The target is a DUF2442 domain-containing protein from Chromatiaceae.

Target sequence: MDWDVKEAHVLEHGCIYVKFADGLEGKVRFQPTAYRGVFAKLRDPAEFNKLMVNGYFVTWPGELDLAPDAMHEQIEQSGEWIIH

Starting antibody Fv, numbered sequentially along each chain: VH: EVQLQESGPSLVKPSQTLSLTCSVTGDPRRAKRPSWIRKFPGNKLEYMGYINFRGNTKYHPSLKSRISITRDTSKNQYYLQLNSVTTEDTATYYCASRALSVWGAGTTVTVSS VL: DIVLTQSPATLSVTPGDSVSLSCRASQSVSFNLHWYQQKSHESPRLLIKYASETLSGIPSRFSGSGSGTDFTLSINSVETEDFGMYFCQQLLISLRTFGGGTKLEIK

Computed backbone of the complex, before any changes:
């Protein structure tokens, strides 16, 4: 099982497409309640759109990321990872 | 079944470099992404960082200037290097597999003059 | 950082008691919380995944519940082998954090 993120991009504010190096693909979806704490700046669509894949991680400026193993497991189980 | 074992010195002097090895046996494919974790006196656990299948690393921000995690793919070994240690780096050091489901036995390192 | 606060710090019980251990996160981690047990002179052992997901080889007396910021590990009828430290750990972001732990000890 390979959690390395090969590709990711924004589909719309709060929704990301992700493809892993092992071929698994799916979506990460932010609920409106998720935009607080470490994710607070992502409430702004301009900040959300700064998503990048860096070193096989999904990241935003300021060293913000998502855990790739949790992402892979949730997408494998249900096709998407919903962050509340 | 996968097993992990930490090895290295038990005593390191301040300002020196702490170097530890995590050796993986059994099914090394399940342990290709070991993390390093340490447990301080007083039972606090700190996630130090990990290395992915491509050799990219992610480190705890407080350690980022001093830490290096590397691997030797031919030996199924993973290495932790922590530079410029102080007495606050005294801890039990663990390597652990994917999702932290399998842990090594740990190795206690004391930083003291 | 996502800070996890565990309470109580120490819980003294008699074998056979049922107990609940609390973990509170400084922000929602959704269901992305694991529980670990660490007995004296042993490595941590994974007990519960993703707040409530059970694992093969873990006694059924262990269960987890909660989501968001408030999580509970329950032990139904504590056995003598259950005494030790319990830690929660978030995995929402790649920099994982652990709670300060709860020590379960014999009364």
């Amino acid at each position: 099982m390979d959690w390395d993120v090969k590709e990711a991009h924004v589909l719309e504010h709060g929704c990301i497409y992700v493809k892993f190096a092992d071929g698994l693909e799916g979506k990460v979806r932010f609920q409106p309640t998720a935009y607080r704490g470490v994710f607070a700046k992502l409430r702004d669509p301009a900040e959300f759109n700064k998503l990048m894949v860096n070193g096989y991680f999904v990241t935003w400026p300021g060293e913000l990321d998502l855990a790739p193993d949790a992402m892979h497991e949730q997408i494998e189980q249900s096709g998407e990872w919903i962050i509340h | 079944e996968v097993q992990l074992q930490e090895s290295g010195p038990s005593l390191v002097k301040p300002s020196q470099t702490l170097s530890l090895t995590c050796s993986v046996t059994g099914d090394p494919r399940r342990a290709k992404r070991p993390s390093w974790i340490r447990k301080f006196p007083g039972n606090k656990l700190e996630y130090m960082g990990y290395i992915n299948f491509r050799g990219n690393t992610k480190y705890h921000p407080s350690l980022k200037s001093r830490i290096s995690i590397t691997r030797d793919t031919s030996k199924n070994q993973y290495y932790l290097q922590l530079n410029s240690v102080t007495t606050e780096d005294t801890a039990t050091y663990y390597c652990a597999s994917r999702a932290l489901s399998v842990w090594g036995a740990g190795t206690t390192v004391t930083v003291s003059s | 950082d996502i800070v996890l606060t565990q309470s109580p710090a120490t819980l003294s019980v008699t074998p056979g008691d049922s107990v609940s251990l609390s973990c509170r996160a400084s922000q929602s981690v959704s269901f992305n919380l694991h529980w670990y047990q660490q007995k004296s002179h042993e490595s941590p052992r994974l007990l519960i995944k993703y707040a409530s997901e059970t694992l093969s080889g873990i006694p059924s007396r262990f269960s987890g519940s909660g989501s968001g910021t408030d999580f509970t590990l329950s032990i139904n009828s504590v056995e003598t082998e259950d005494f030790g430290m319990y830690f929660c750990q978030q995995l929402l972001i790649s920099l994982r954090t652990f709670g300060g732990g709860t020590k379960l000890e014999i009364k």

All structures and binding effects described here are computational predictions, not measurements.

Trial 1 makes the mutation light Arg96→Tyr, replacing a CDR-L3 residue that forms a salt bridge with target Asp69. The variant's predicted binding outperforms that of the starting design, and it becomes the parent sequence. The tyrosine hydrogen-bonds to Asp69, while heavy Arg33 gains a salt bridge to the same aspartate. A neutral donor may suit this position because another arginine can supply the charge.

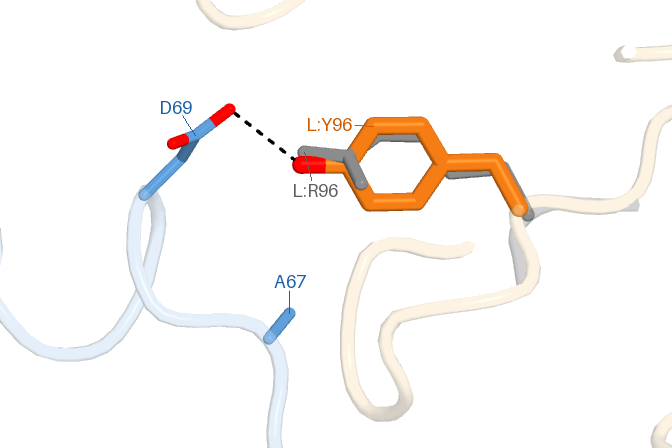
Light Arg96→Tyr with target Ala67 and Asp69, showing the old side chain in gray, the new one in orange and target residues in blue. These views use one predicted model apiece and draw its polar contacts as dashes; some don't hold up in repeat predictions, and the text doesn't count them.

Trial 2 introduces light Phe31→Asn in CDR-L1, where the phenylalanine lies against target His84. Following this mutation, the complex shows improved predicted binding, and the change is kept. The asparagine hydrogen-bonds to target Gln74 instead, suggesting that a small polar group serves better here than a ring resting on His84.

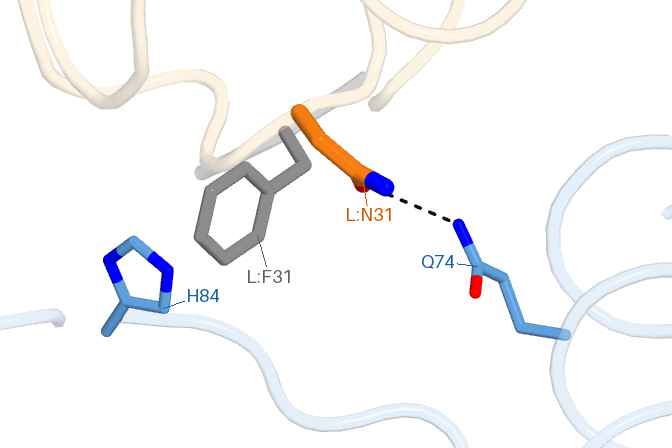
Light Phe31→Asn with target Gln74 and His84.

Trial 3 combines light Ile93→Val and Ser94→Asn in CDR-L3. The isoleucine contacts target Val38 and Phe39, and the serine lies against target Asp65, sharing a backbone hydrogen bond with it. The prediction for this pair is much worse binding, and the parent sequence stands. Asn94 retains the serine's contacts, while Val93 reaches only Phe39. Reduced hydrophobic contact may contribute, but the two effects cannot be separated.

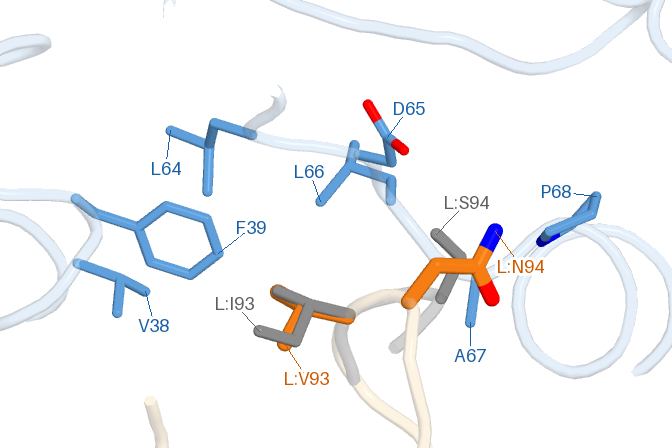
Light Ile93→Val and Ser94→Asn with target Val38, Phe39 and Leu64 through Pro68.

Trial 4 pairs light Ser30→Leu with Asn32→Trp. These CDR-L1 residues hydrogen-bond to the target's His84 backbone and Trp81, respectively. Once both mutations are present, predicted affinity is far lower, and neither is kept. The complex cannot be modelled reliably, so new contacts are unknown. Added bulk or lost hydrogen bonding could be responsible.

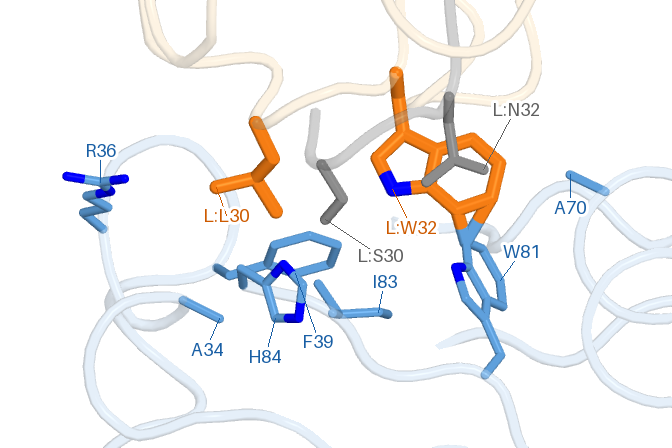
Light Ser30→Leu and Asn32→Trp with target Ala34, Arg36, Phe39, Ala70, Trp81, Ile83 and His84.

Trial 5 tests light Tyr50→Lys in CDR-L2. The tyrosine rests against target Ala70 and Glu73 and hydrogen-bonds to the latter. The variant is predicted to bind far less avidly than the parent sequence and is dropped. Lysine only grazes target Ala70, Glu73 and Gln74 and forms no salt bridge. A complementary charge apparently cannot replace the ring and its hydroxyl.

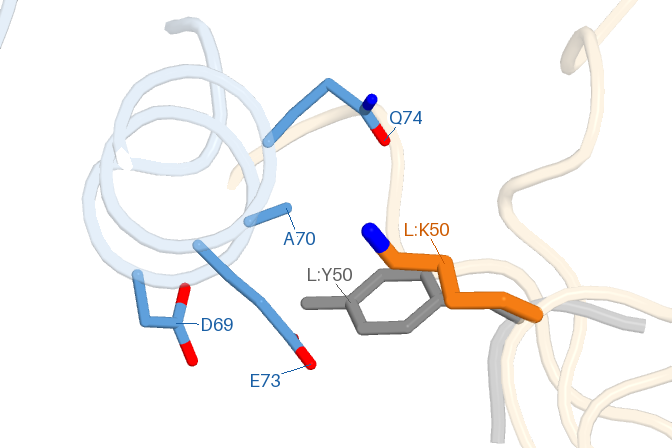
Light Tyr50→Lys with target Asp69, Ala70, Glu73 and Gln74.

Trial 6 makes light Ile93→Leu and Ser94→Thr, at the residues that contact target Val38 and Phe39 and target Asp65, respectively. The variant's predicted binding outperforms the parent sequence, and both mutations carry forward. Leu93 lies against Phe39 alone, so touching Val38 seems dispensable. Thr94 preserves the Asp65 contacts and adds a hydrogen bond to the target Leu66 backbone, while heavy Arg33 and Arg54 gain salt bridges to target Asp2. The added bonds may help, although this trial isolates neither mutation.

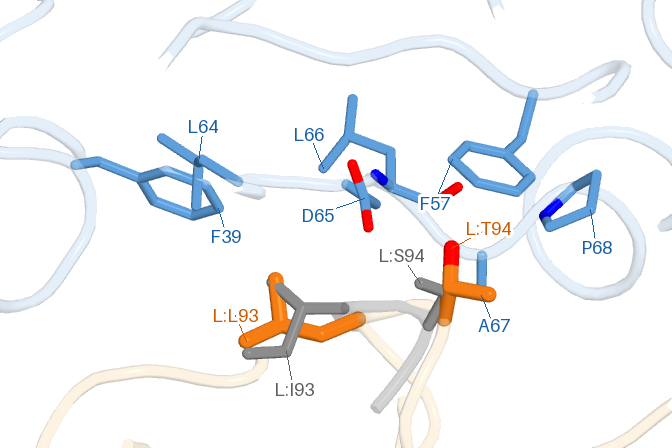
Light Ile93→Leu and Ser94→Thr with target Phe39, Phe57 and Leu64 through Pro68.

Trial 7 combines heavy Tyr50→Trp and Lys58→Asn in CDR-H2. The tyrosine touches target Trp3, and the lysine lies against target Phe57 while forming salt bridges with target Glu63 and Asp65. Following these mutations, the complex shows impaired predicted binding, and both are discarded. Trp50 contacts target Tyr56 and Phe57 instead of Trp3, and Asn58 keeps only the Phe57 contact. Removing a positive charge from this acidic patch is a plausible cost, though the tryptophan may also matter.

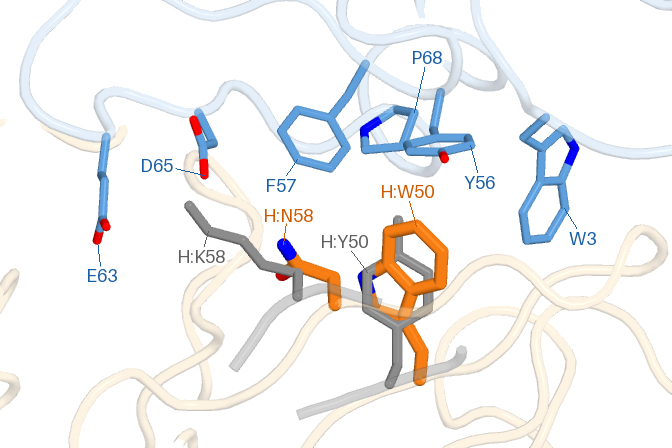
Heavy Tyr50→Trp and Lys58→Asn with target Trp3, Tyr56, Phe57, Glu63, Asp65 and Pro68.

Trial 8 introduces heavy Arg54→His and light Asn31→Tyr. The CDR-H2 arginine forms salt bridges with target Asp2 and Asp4 and touches target Tyr56, while the asparagine now only brushes target Gln74. The predicted result is much worse binding, so the parent sequence is retained. His54 still meets Tyr56 but offers Asp4 a hydrogen bond in place of the salt bridges. Tyr31 puts a ring back against target His84, the arrangement that fared less well with phenylalanine. Either change could contribute.

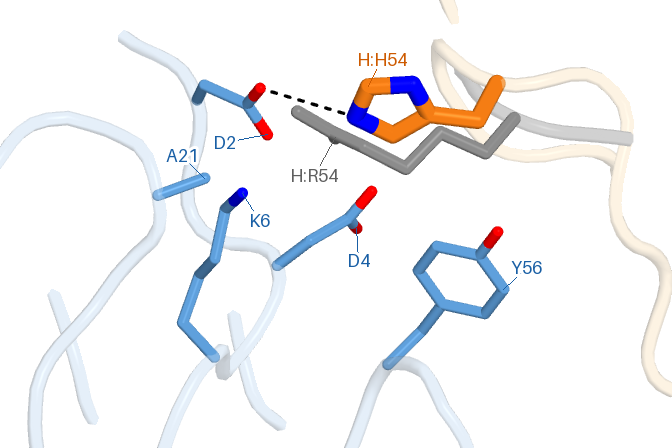
Heavy Arg54→His with target Asp2, Asp4, Lys6, Ala21 and Tyr56.

Trial 9 tests heavy Ala99→Gly, at a CDR-H3 position with no consistent target contact. With glycine in place, affinity is expected to be lower, and the alanine stays. Gly99 makes only glancing contact with target Trp3 and Asp69, and the bond from light Thr94 to target Leu66 disappears. Local contacts do not explain the result, although glycine may loosen the loop.

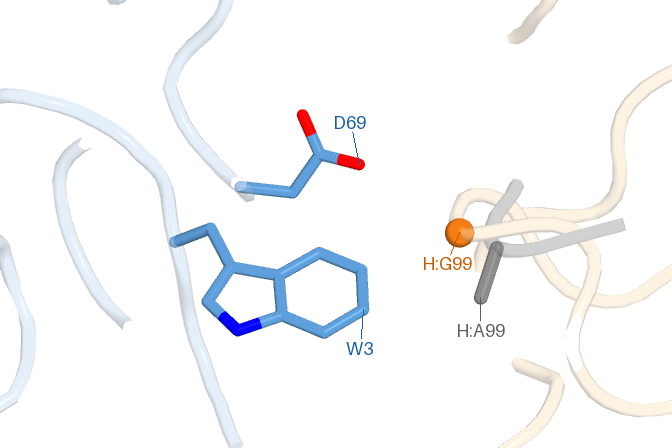
Heavy Ala99→Gly with target Trp3 and Asp69.

Trial 10 makes light Leu91→Asn in CDR-L3, where the leucine sits against target Ala70. The variant is predicted to bind less avidly than the parent sequence and is not adopted. Asparagine scarcely reaches target Ala67 and Ala70, so a nonpolar contact appears to be lost without compensation.

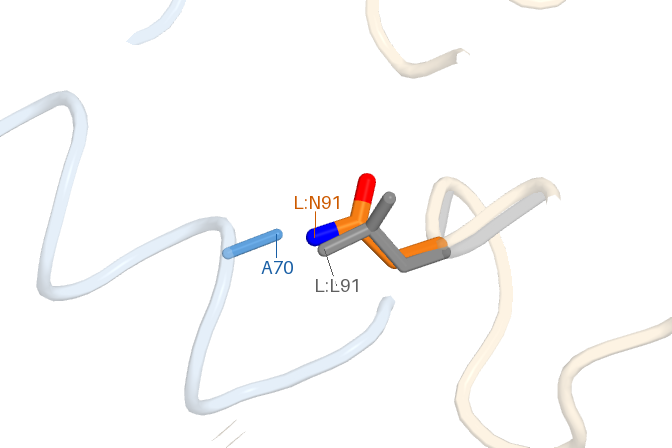
Light Leu91→Asn with target Ala70.

Trial 11 combines light Asn32→Met with light Leu91→Asn. The original residues contact target Trp81 and Ala70, respectively. The variant's predicted binding surpasses the parent sequence, and both mutations are kept. Met32 spans target Ala70, Gln74 and Trp81, whereas Asn91 again makes little contact. Because Asn91 alone was unfavorable, the gain probably comes from methionine, whose flexible nonpolar chain may cover the Ala70 surface that leucine vacates.

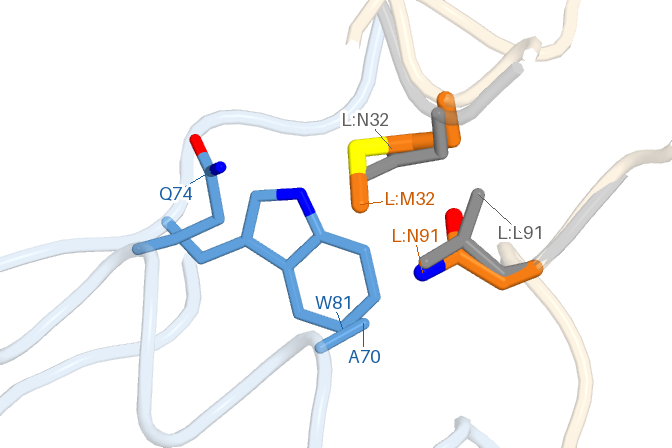
Light Asn32→Met and Leu91→Asn with target Ala70, Gln74 and Trp81.

Trial 12 pairs heavy Ala99→Asp with light Thr94→Gly. The alanine just grazes target Asp69, while the threonine contacts target Phe57 and Asp65 and hydrogen-bonds to the backbone of target Asp65 and Leu66. Following these mutations, predicted binding is severely impaired, and both are dropped. No dependable binding geometry emerges. Charge repulsion near Asp69 and removal of the threonine side chain are both possible causes.

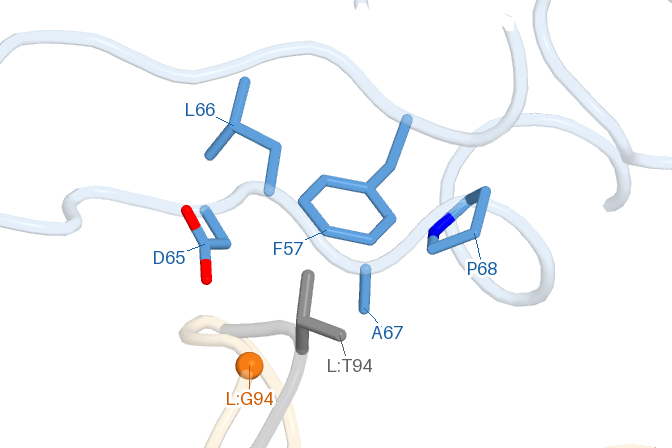
Light Thr94→Gly with target Phe57 and Asp65 through Pro68.

Trial 13 reverts light Leu93→Ile, at the residue lying against target Phe39. The computed outcome is much worse binding, and leucine is retained. Isoleucine touches Phe39 and also target Asp65, but several heavy-chain contacts with target Asp2, Trp3 and Asp4 disappear. Branching next to the backbone may shift how the Fv sits, which would also fit the valine result in trial 3. Leucine therefore probably contributed to the gain in trial 6.

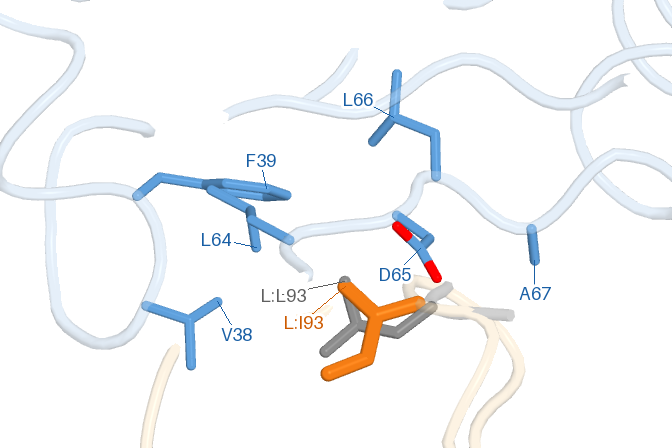
Light Leu93→Ile with target Val38, Phe39 and Leu64 through Ala67.

Trial 14 introduces light Ser28→Tyr in CDR-L1, where the serine hydrogen-bonds to the backbone of target His84. Once tyrosine is present, predicted affinity is lower, and the mutation is set aside. The ring lies against target Arg36 and His84, but the hydrogen bond is gone and light Ser30 also loses its hold on His84. Small hydroxyl side chains seem to fit this end of the target better.

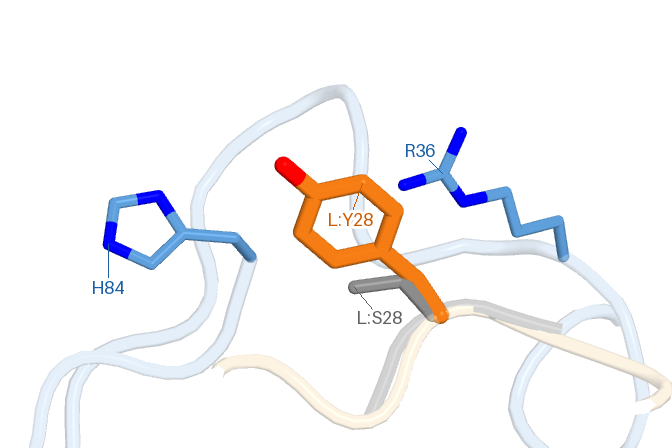
Light Ser28→Tyr with target Arg36 and His84.

Trial 15 tests light Met32→Val, replacing the side chain that spans target Ala70, Gln74 and Trp81. The variant is expected to bind far less avidly than the parent sequence, so methionine stays. Valine reaches only Trp81. Nonpolar character alone appears insufficient, and methionine's length probably matters, particularly with light Leu91 no longer covering Ala70.

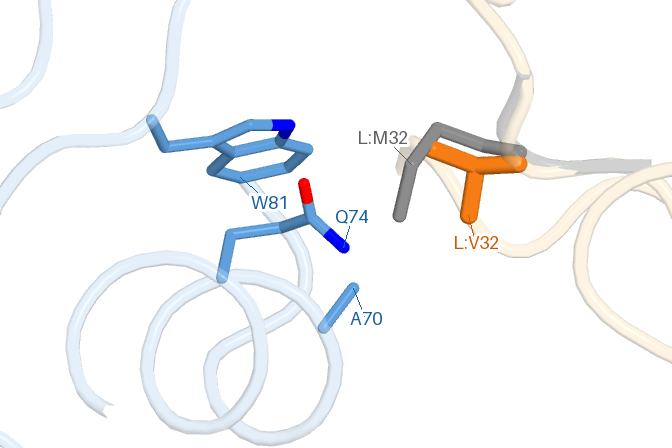
Light Met32→Val with target Ala70, Gln74 and Trp81.

Trial 16 makes light Tyr50→Val, at the residue that lies against target Glu73 and hydrogen-bonds to it. The variant's predicted binding underperforms the parent sequence, which is retained. Valine makes only marginal contact with target Glu73 and Gln74. Together with the lysine result, this suggests that the site favors tyrosine's combination of a broad ring and a hydrogen-bond donor.

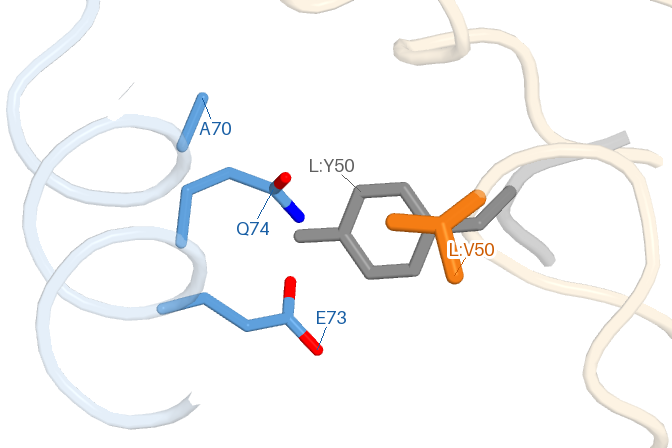
Light Tyr50→Val with target Ala70, Glu73 and Gln74.

The best design overall is that of trial 11, with a confidently modelled interface and predicted binding far better than at the start. Its heavy chain is unchanged, and its light chain carries Phe31→Asn, Asn32→Met, Leu91→Asn, Ile93→Leu, Ser94→Thr and Arg96→Tyr.

Final sequence: VH: EVQLQESGPSLVKPSQTLSLTCSVTGDPRRAKRPSWIRKFPGNKLEYMGYINFRGNTKYHPSLKSRISITRDTSKNQYYLQLNSVTTEDTATYYCASRALSVWGAGTTVTVSS VL: DIVLTQSPATLSVTPGDSVSLSCRASQSVSNMLHWYQQKSHESPRLLIKYASETLSGIPSRFSGSGSGTDFTLSINSVETEDFGMYFCQQNLLTLYTFGGGTKLEIK

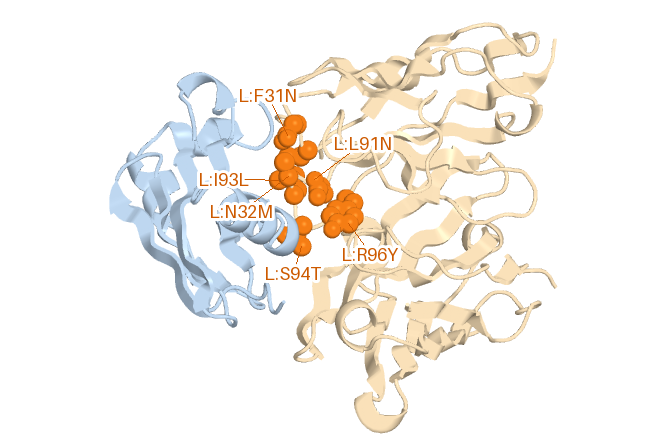
The whole final complex, with the target in pale blue, the binder in pale orange and side chains that differ from the start as orange spheres.

Against this target, the predictions favor a heavy chain that brings positive charge to the acidic residues. Heavy Arg33 and Arg54 meet target Asp2, with Arg54 also reaching Asp4. Heavy Lys58 meets target Glu63 and Asp65, and heavy Arg98 meets target Asp69. Among these, only positions 54 and 58 were mutated, each alongside another change.

On the light chain, the predictions favor shape and hydrogen bonding. Tyrosines at positions 50 and 96 bond to target Glu73 and Asp69, where the positively charged alternatives fared worse. Leucines at 92 and 93 cover target Phe39, and a long, flexible methionine at 32 spans target Ala70, Gln74 and Trp81. Small polar residues complete the interface, with Thr94 along the backbone of target Asp65 and Leu66, and Ser28 and Ser30 at target His84.

The predictions disfavor aromatic rings at light 28 and 31, isoleucine at light 93, valine at light 32 or 50, glycine at heavy 99, and asparagine at light 91 without Met32 to cover target Ala70.